# Shaping a minibinder for a GCN5 N-acetyltransferase

Our target was a GCN5 N-acetyltransferase from Fusobacteriaceae. Its site combined a helical face, neighbouring strands and several loops, and the binder, 64 residues long, met it with its second and third helices and its tail.

The target sequence: MEEVKNYLEKIEISPLKYEDIEDIVEMLKNPEVCRYLFFAPAPEEVYRGYFEPIAAQMEGELKEGRKPSNMVFILREISSGNFIGQFGVMAVPMIEGVYEIGYQLMEEYWGRGIGTFACEMALDYIFDTLKGHRAEANCYSTNRGSKKVLEKCGFAYEGELRGYYRVGEEFIGRSNYGLLRTDRD

The starting binder: GAERYIEAIRNVPRDRIEGLRALTRILAEVAERVRESSGEEREEYSAVLDLLFYILFQMIQSGF

Computed backbone of the complex, before any changes:
Amino acid sequence: MEEVKNYLEKIEISPLKYEDIEDIVEMLKNPEVCRYLFFAPAPEEVYRGYFEPIAAQMEGELKEGRKPSNMVFILREISSGNFIGQFGVMAVPMIEGVYEIGYQLMEEYWGRGIGTFACEMALDYIFDTLKGHRAEANCYSTNRGSKKVLEKCGFAYEGELRGYYRVGEEFIGRSNYGLLRTDRD
Amino acid sequence: GAERYIEAIRNVPRDRIEGLRALTRILAEVAERVRESSGEEREEYSAVLDLLFYILFQMIQSGF
Repeated sequence: MEEVKNYLEKIEISPLKYEDIEDIVEMLKNPEVCRYLFFAPAPEEVYRGYFEPIAAQMEGELKEGRKPSNMVFILREISSGNFIGQFGVMAVPMIEGVYEIGYQLMEEYWGRGIGTFACEMALDYIFDTLKGHRAEANCYSTNRGSKKVLEKCGFAYEGELRGYYRVGEEFIGRSNYGLLRTDRD
Repeated sequence: GAERYIEAIRNVPRDRIEGLRALTRILAEVAERVRESSGEEREEYSAVLDLLFYILFQMIQSGF
């Protein structure tokens, strides 16, 4: 918690707005950022076609004082205003109280504990704001960085879907993780 | 109504890029229907919208 407090003094977290989408699109042009993403690289209209509607939905809900169940947060460095990355919280349809998280950071911000910080903020939103009772995450079985972040945040490993993703000429697994609200007591 | 968007989702191309293009076009149209509708009709479109957001989230933000 002391580490989280230190990041809150250096990193601004805000709901996604339309003007942030250009930064997300630019981040997703970096092949290293796309290495462990199934959808990427993709044409930028695909990214805009996802992020523009969700920004609009969030704006409407926030103006009415509601807490979006489908939420994207933007991270910016306070001292410079530089875009750091984004993290998302998405309600699992028809499965009440269950939310999935995901994120991407600009490559220059990797290896600094910011992924763990983003994950903790997503969990706070799920459990404290949305009053959810389960968070989920998944990653390529080869994504050691994401696995470390999930473990540090207290996620339980729940298994691997073997040979799930075609990546080049190989099939790699999908590693699945879950965390219950009561696990964080 | 909302049934035409279920049919459109069923007919999304299997190619990854063309499938993503189609899904995001459907998402934009359904989002517009939610904004333009009310009552039960809006609830039906909103359910489809939530499903599309979730499907695309799995594909766009699944790299934790």

Every structure and outcome here was computed, with binding judged from each variant's predicted interface rather than measured. Each step changed the incumbent, the best design so far. Residues belong to the binder unless assigned to the target.

## Arg16 to Met, Phe57 to Leu

Following Arg16 to Met and Phe57 to Leu, the complex was predicted to be less stable. Methionine could not replace arginine's hydrogen bonds to the target's loop backbone at Phe39 and Pro41. In the third helix, leucine lost the ring's contacts with target Gly88 and Ile101, and neighbouring Gln58 lost its hydrogen bonds. Either change could have been responsible.

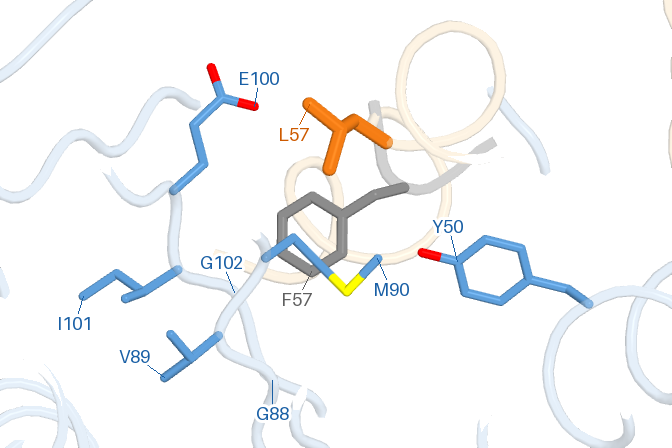
Phe57 to Leu near target Gly88, Met90 and Ile101, with the old side chain gray, the new one orange and target residues blue. In every panel, a dashed line is a polar contact in that particular model; the text goes by what most predictions agree on, which may be fewer bonds.

## Leu49 to Thr, Asp50 to Glu, Ile60 to Thr

For Leu49 to Thr, Asp50 to Glu and Ile60 to Thr, the computed verdict was neutral, so we kept the incumbent. Position 49 stayed peripheral, while the longer Glu50 hydrogen-bonded to target Gln57 as well as Asn70. Thr60 gave up packing against target Tyr50 but gained a backbone hydrogen bond to target Gln104. Gains and losses may have cancelled.

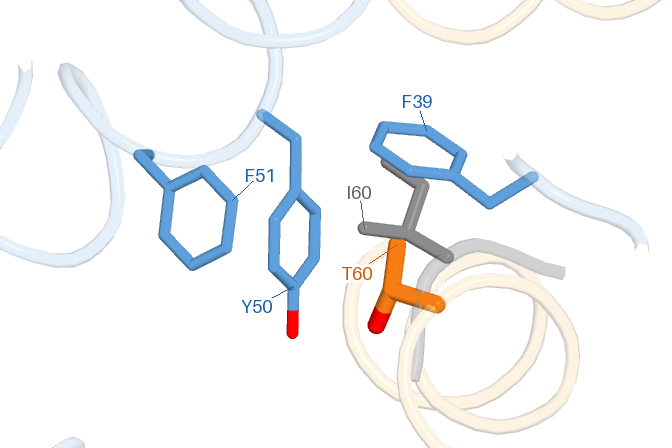
Ile60 to Thr beside target Phe39, Tyr50 and Phe51.

## Thr24 to Pro, Met59 to Ser

For predicted binding, Thr24 to Pro with Met59 to Ser was strongly detrimental. Pro24 lost contact with target Val46 and, lacking an amide hydrogen, may have disturbed the second helix. Ser59 touched target Phe38 but lost methionine's packing and backbone hydrogen bond with target Phe39.

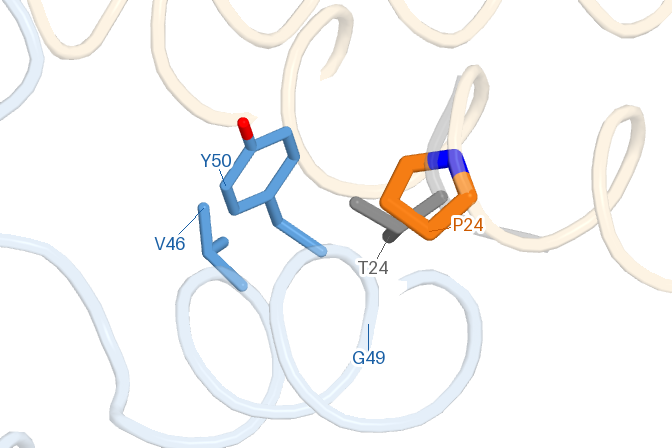
Thr24 to Pro beside target Val46, Gly49 and Tyr50.

## Arg21 to Ser, Leu49 to Ser

Upon changing Arg21 and Leu49 to Ser, the modelled complex formed less readily. Arg21 had lain against target Pro43 and formed a salt bridge with target Glu45, and the short, neutral serine did neither. Since Leu49 had only grazed the target, losing the arginine seemed the likelier cause.

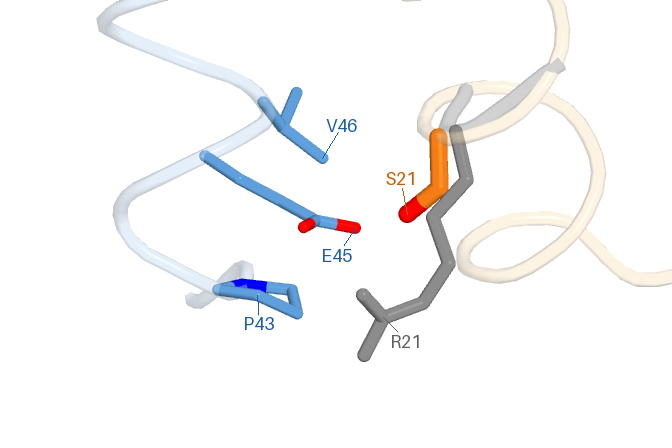
Arg21 to Ser near target Pro43, Glu45 and Val46.

## Ile17 to Ala, Leu27 to Phe

After Ile17 to Ala and Leu27 to Phe, predicted stability fell. Alanine no longer reached target Ala42 and Pro43. The larger Phe27 added target Ile54 to its contacts, but Phe53 lost touch with target Pro53. Extra bulk at one end of the second helix apparently did not repay lost packing at the other.

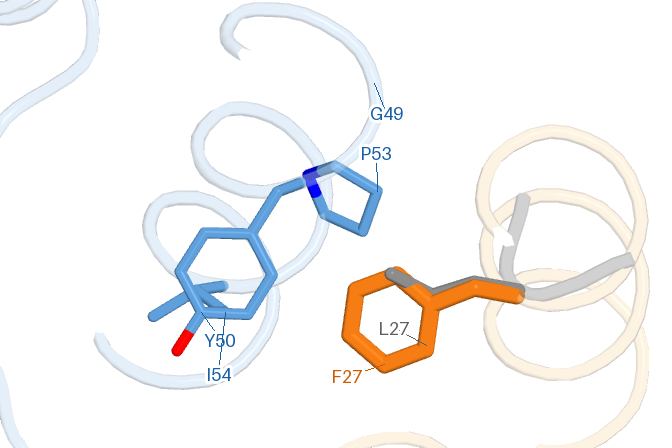
Leu27 to Phe beside target Tyr50, Pro53 and Ile54.

## Thr24 to Asn, Leu51 to Ile, Phe57 to Leu

Thr24 to Asn, Leu51 to Ile and Phe57 to Leu added up to a predicted setback. Asn24 traded packing on target Val46 for a hydrogen bond to its backbone, and Ile51 settled against target Pro93. Leu57 again lost target Gly88 and Ile101, and Gln58 again lost its hydrogen bonds. The repetition suggested that the ring mattered.

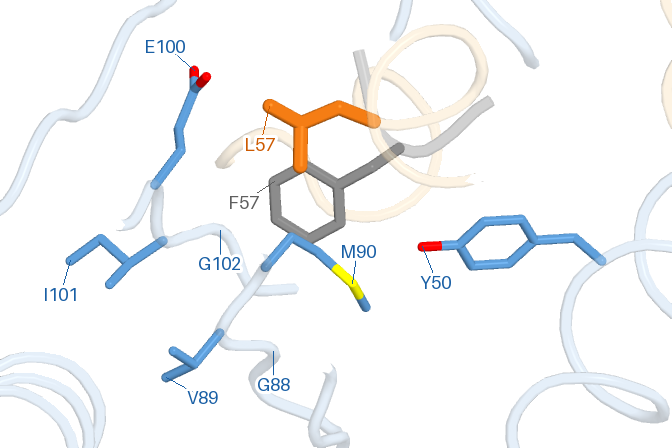
Phe57 to Leu near target Gly88, Glu100 and Ile101.

## Leu56 to Ala, Ser62 to Gln

Leu56 to Ala with Ser62 to Gln was expected to harm binding. Ala56 still touched target Tyr50, though with less hydrophobic surface to offer, and Leu27 lost that tyrosine. Gln62 reached target Tyr165, whereas serine had made only glancing contacts. Thinner packing around the target's Tyr50 was one possible explanation.

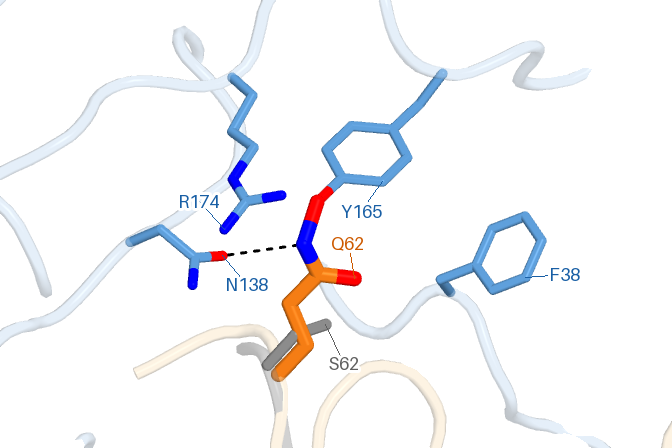
Ser62 to Gln near target Phe38, Asn138 and Tyr165.

## Arg16 to Leu, Phe53 to Leu, Ile60 to Lys

With Arg16 to Leu, Phe53 to Leu and Ile60 to Lys, the complex was predicted to form less readily. Leu16 lost the hydrogen bonds to the target loop. Leu53 kept target Tyr50 and Ile54 but lost Pro53, Gln57 and Met90. Lys60 added contact with target Phe51, yet brought a charge among aromatic rings. Each was a plausible cost.

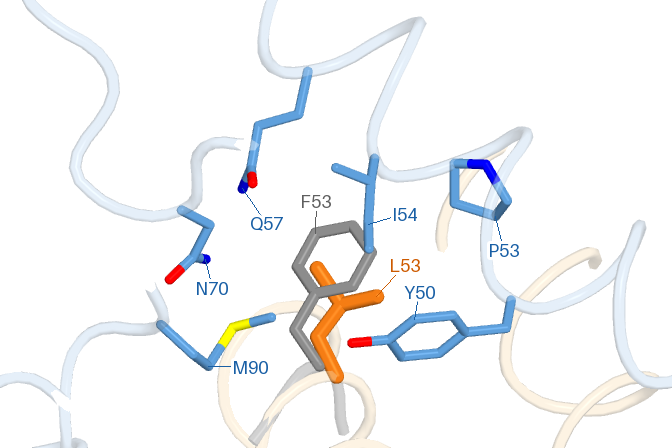
Phe53 to Leu among target Tyr50, Pro53, Ile54 and Met90.

## Leu20 to Arg, Phe64 to Tyr

Following Leu20 to Arg and Phe64 to Tyr, the modelled complex was far less stable. Arg20 hydrogen-bonded to the backbone of target Phe39 but put a charge in a hydrophobic patch, and nearby Arg16 and Ile17 lost contacts. At the tail, Tyr64 lost several of phenylalanine's partners, including target Cys119 and Val149. The two effects could not be separated.

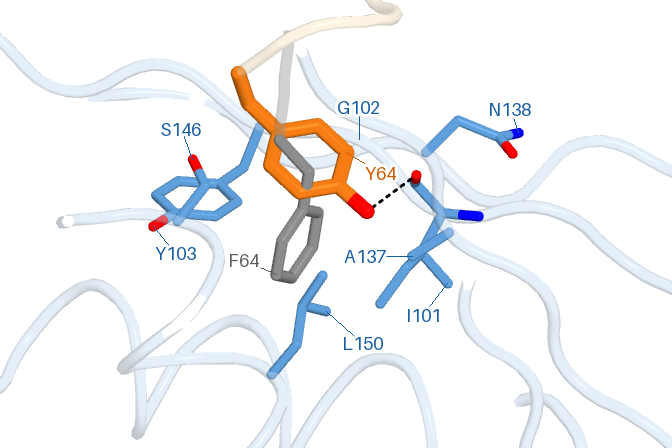
Phe64 to Tyr near target Ile101, Tyr103 and Leu150.

## Ile60 to Val, Gln61 to Ser, Phe64 to Asn

Ile60 to Val, Gln61 to Ser and Phe64 to Asn gave a predicted improvement and a new incumbent. Val60 kept its aromatic partners and gained a backbone hydrogen bond to target Gln104. Position 61 switched its hydrogen bonding from target Tyr50 and Gln86 to Glu100. Asn64 left phenylalanine's pocket for target Trp110, while Gly63 took over the backbone bond to target Asn143. Perhaps smaller residues let this end of the binder sit better.

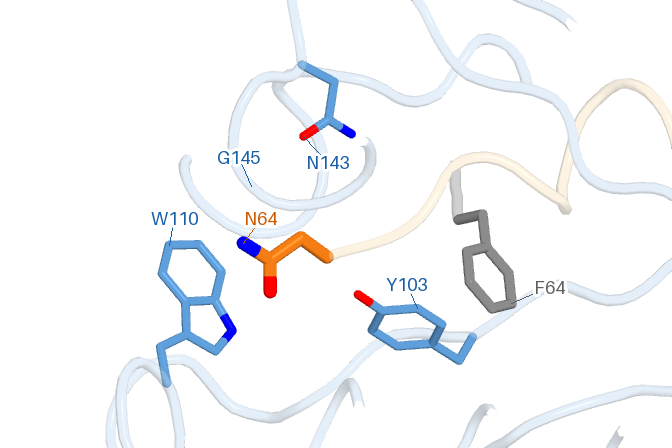
Phe64 to Asn near target Tyr103, Trp110 and Asn143, with the old binder laid onto the new pose.

## Asp50 to Lys, Ser62 to Asp

For computed binding, Asp50 to Lys with Ser62 to Asp was detrimental. Position 50 only skimmed the target before and after. Asp62 gained a salt bridge to target Arg174 and a hydrogen bond to target Tyr165, but lost serine's backbone bond to target Gln104 and sat near the negative target Glu100. Repulsion may have outweighed the gains.

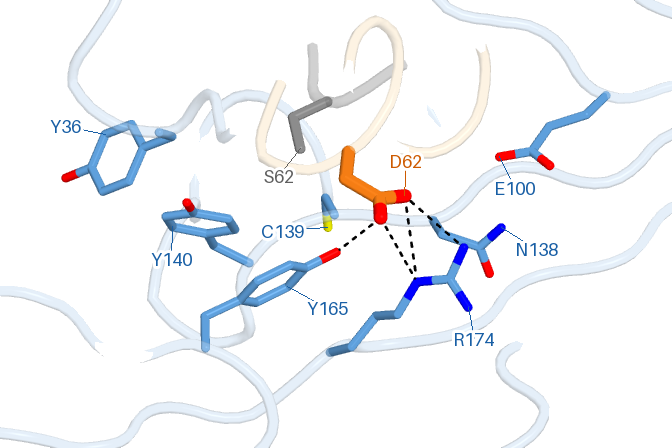
Ser62 to Asp near target Glu100, Tyr165 and Arg174.

## Arg16 to Pro, Asn64 to Phe

Upon Arg16 to Pro and Asn64 to Phe, the modelled complex formed about as readily, and the incumbent stayed. Pro16 gave up the loop hydrogen bonds and rested on target Phe39, while Phe64 packed against target Tyr103, Ser146 and Val149. Whether or not these offset each other, Arg16 was evidently not indispensable.

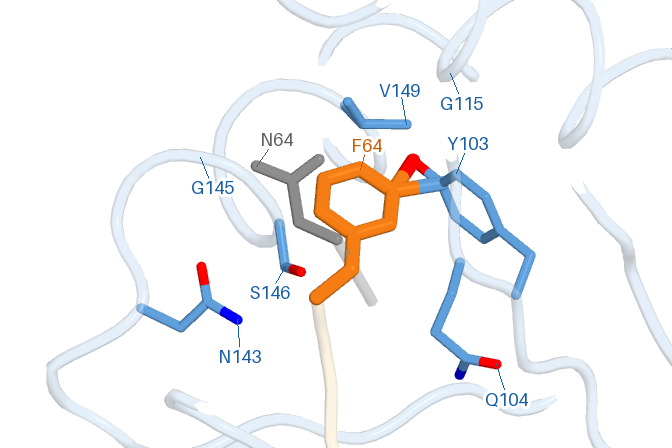
Asn64 to Phe beside target Tyr103, Ser146 and Val149.

## Asn64 to Trp

After Asn64 to Trp alone, the complex was predicted to be about equally stable, so asparagine remained. Tryptophan left target Trp110 for the pocket lined by Phe87, Ile101, Tyr103 and Leu150, while Gly63 lost its bond to target Asn143. Filling this hydrophobic pocket brought no clear net benefit.

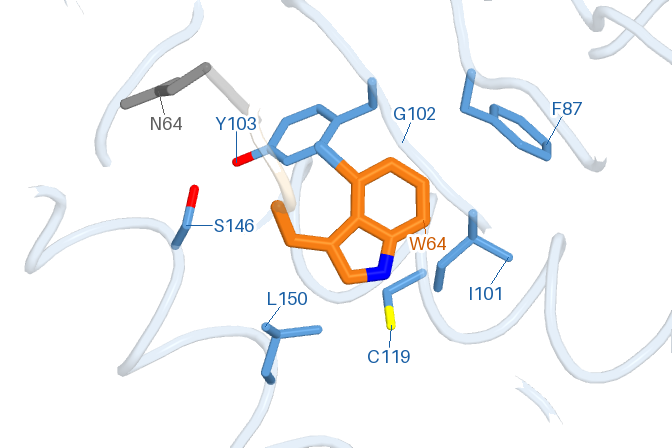
Asn64 to Trp among target Phe87, Ile101, Tyr103 and Leu150, with the old binder laid onto the new pose.

## Val60 to Leu

Val60 to Leu, on its own, was a computed improvement and was carried forward. Leucine kept valine's contacts with target Phe39, Tyr50 and Gln104. Nearby, Phe53 gained packing on target Tyr50 and Leu56 on target Phe39, although Leu27 lost the tyrosine. The longer side chain probably fitted this aromatic cluster more snugly.

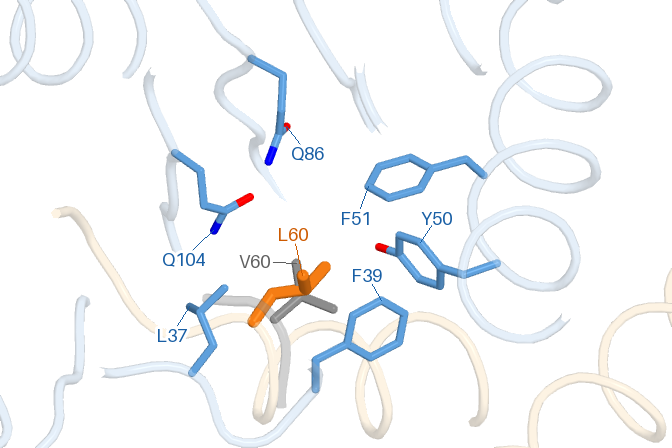
Val60 to Leu among target Phe39, Tyr50, Phe51 and Gln104.

## Thr24 to Val, Asp50 to Asn

For predicted binding, Thr24 to Val with Asp50 to Asn was beneficial, and both joined the incumbent. Val24 covered the same target Val46 and Gly49, with a methyl replacing a hydroxyl, which plausibly suited that nonpolar surface. Neutral Asn50 kept the hydrogen bond to target Asn70 and added one to target Gln57. The tail's backbone bonds also rearranged, leaving the credit uncertain.

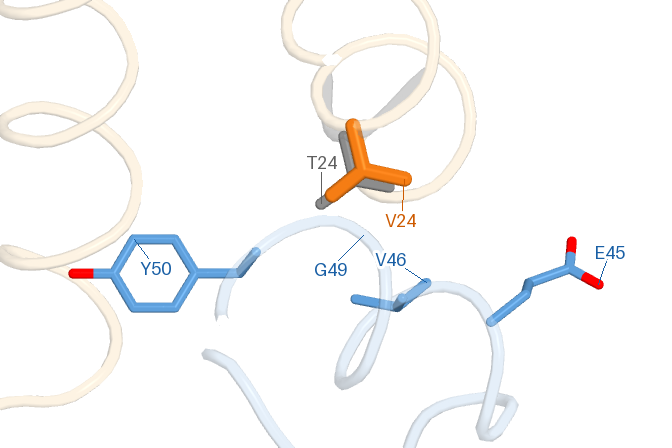
Thr24 to Val beside target Val46, Gly49 and Tyr50.

## Leu56 to Gly, Phe57 to Tyr

With Leu56 to Gly and Phe57 to Tyr, the complex was expected to form less readily. Tyr57 gained packing and hydrogen bonds to the target backbone at Gly88 and Gly102. Gly56, however, all but lost target Phe39 and Tyr50, and glycine tends to weaken helices. It may have masked a useful tyrosine.

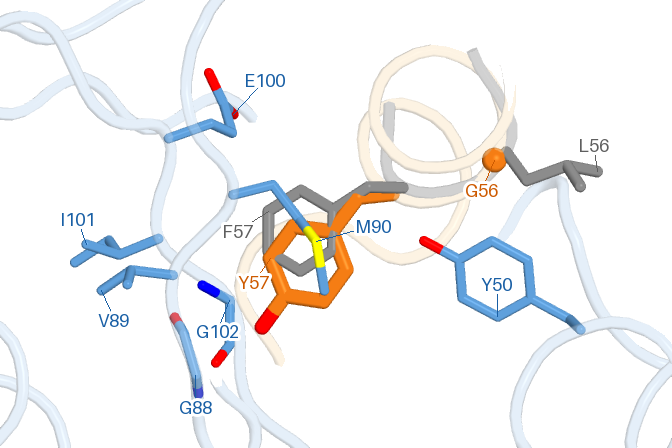
Phe57 to Tyr and Leu56 to Gly near target Tyr50, Gly88 and Gly102.

## Leu27 to Val, Met59 to Ala

Following Leu27 to Val and Met59 to Ala, the modelled complex was more stable and became the incumbent. Val27 touched target Pro53 without reaching Tyr50. Ala59 kept methionine's packing and backbone hydrogen bonds with target Phe38 and Phe39, so a long side chain seemed unnecessary. Asn64 gained contact with target Tyr103, but the contacts did not clearly explain the improvement.

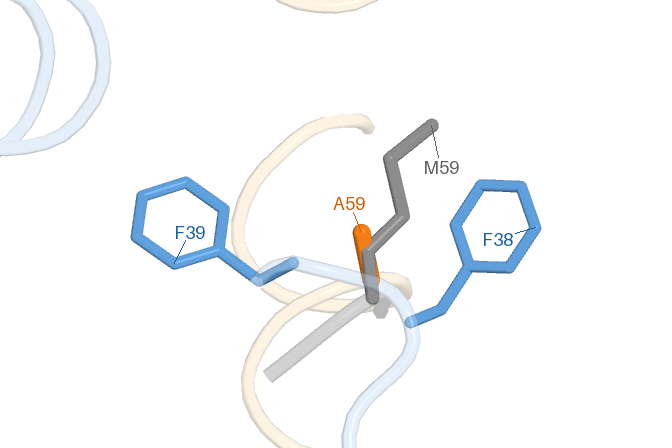
Met59 to Ala beside target Phe38 and Phe39.

## Arg16 to Met, Leu49 to Lys, Leu60 to Val

Arg16 to Met, Leu49 to Lys and Leu60 to Val amounted to a large predicted setback. Met16 lost the loop hydrogen bonds, and Lys49 bonded to target Gln57 while Asn50 and Phe53 let go of it. Val60 touched target Tyr47 and Tyr50 but lost Phe39, Phe51 and Gln104, consistent with the earlier preference for leucine.

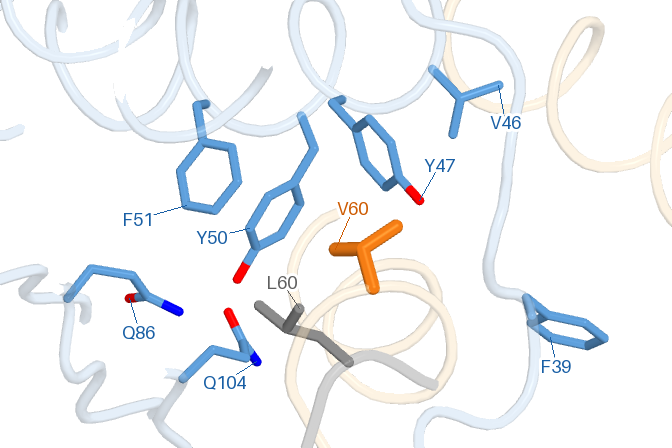
Leu60 to Val among target Phe39, Tyr47, Tyr50 and Phe51.

## What this target wants

The best design carried Val24, Val27, Asn50, Ala59, Leu60, Ser61 and Asn64. Its interface was modelled with confidence, and its predicted binding was far better than at the start.

Its sequence: GAERYIEAIRNVPRDRIEGLRALVRIVAEVAERVRESSGEEREEYSAVLNLLFYILFQALSSGN

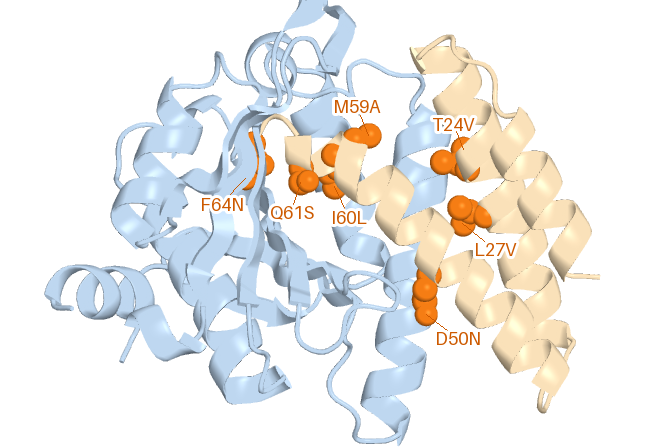
The final complex, with the target pale blue, the binder pale orange and side chains that differ from the start as orange spheres.

Most changes came in groups, so most lessons were inferences. Along the second helix, the predictions favored nonpolar Ile17, Leu20, Val24 and Val27 against the target's loop and helix. Arg21 paired with target Glu45, and Arg16 generally seemed useful for holding the loop backbone.

In the third helix, they favored aromatic rings at 53 and 57, with Tyr54, never varied, packing alongside on target Met90. Leu56 and Leu60 suited the target's aromatic cluster around Tyr50, and leucine over valine at 60 was the one gain isolated by a single change. Alanine sufficed at 59, where the backbone bonded to the target loop. Neutral, polar residues suited 50, 61 and 62, and position 64 needed no large ring.

The predictions argued against proline at 24, glycine or alanine at 56, leucine in place of the rings at 53 and 57, and charges at 20, 60 or 62.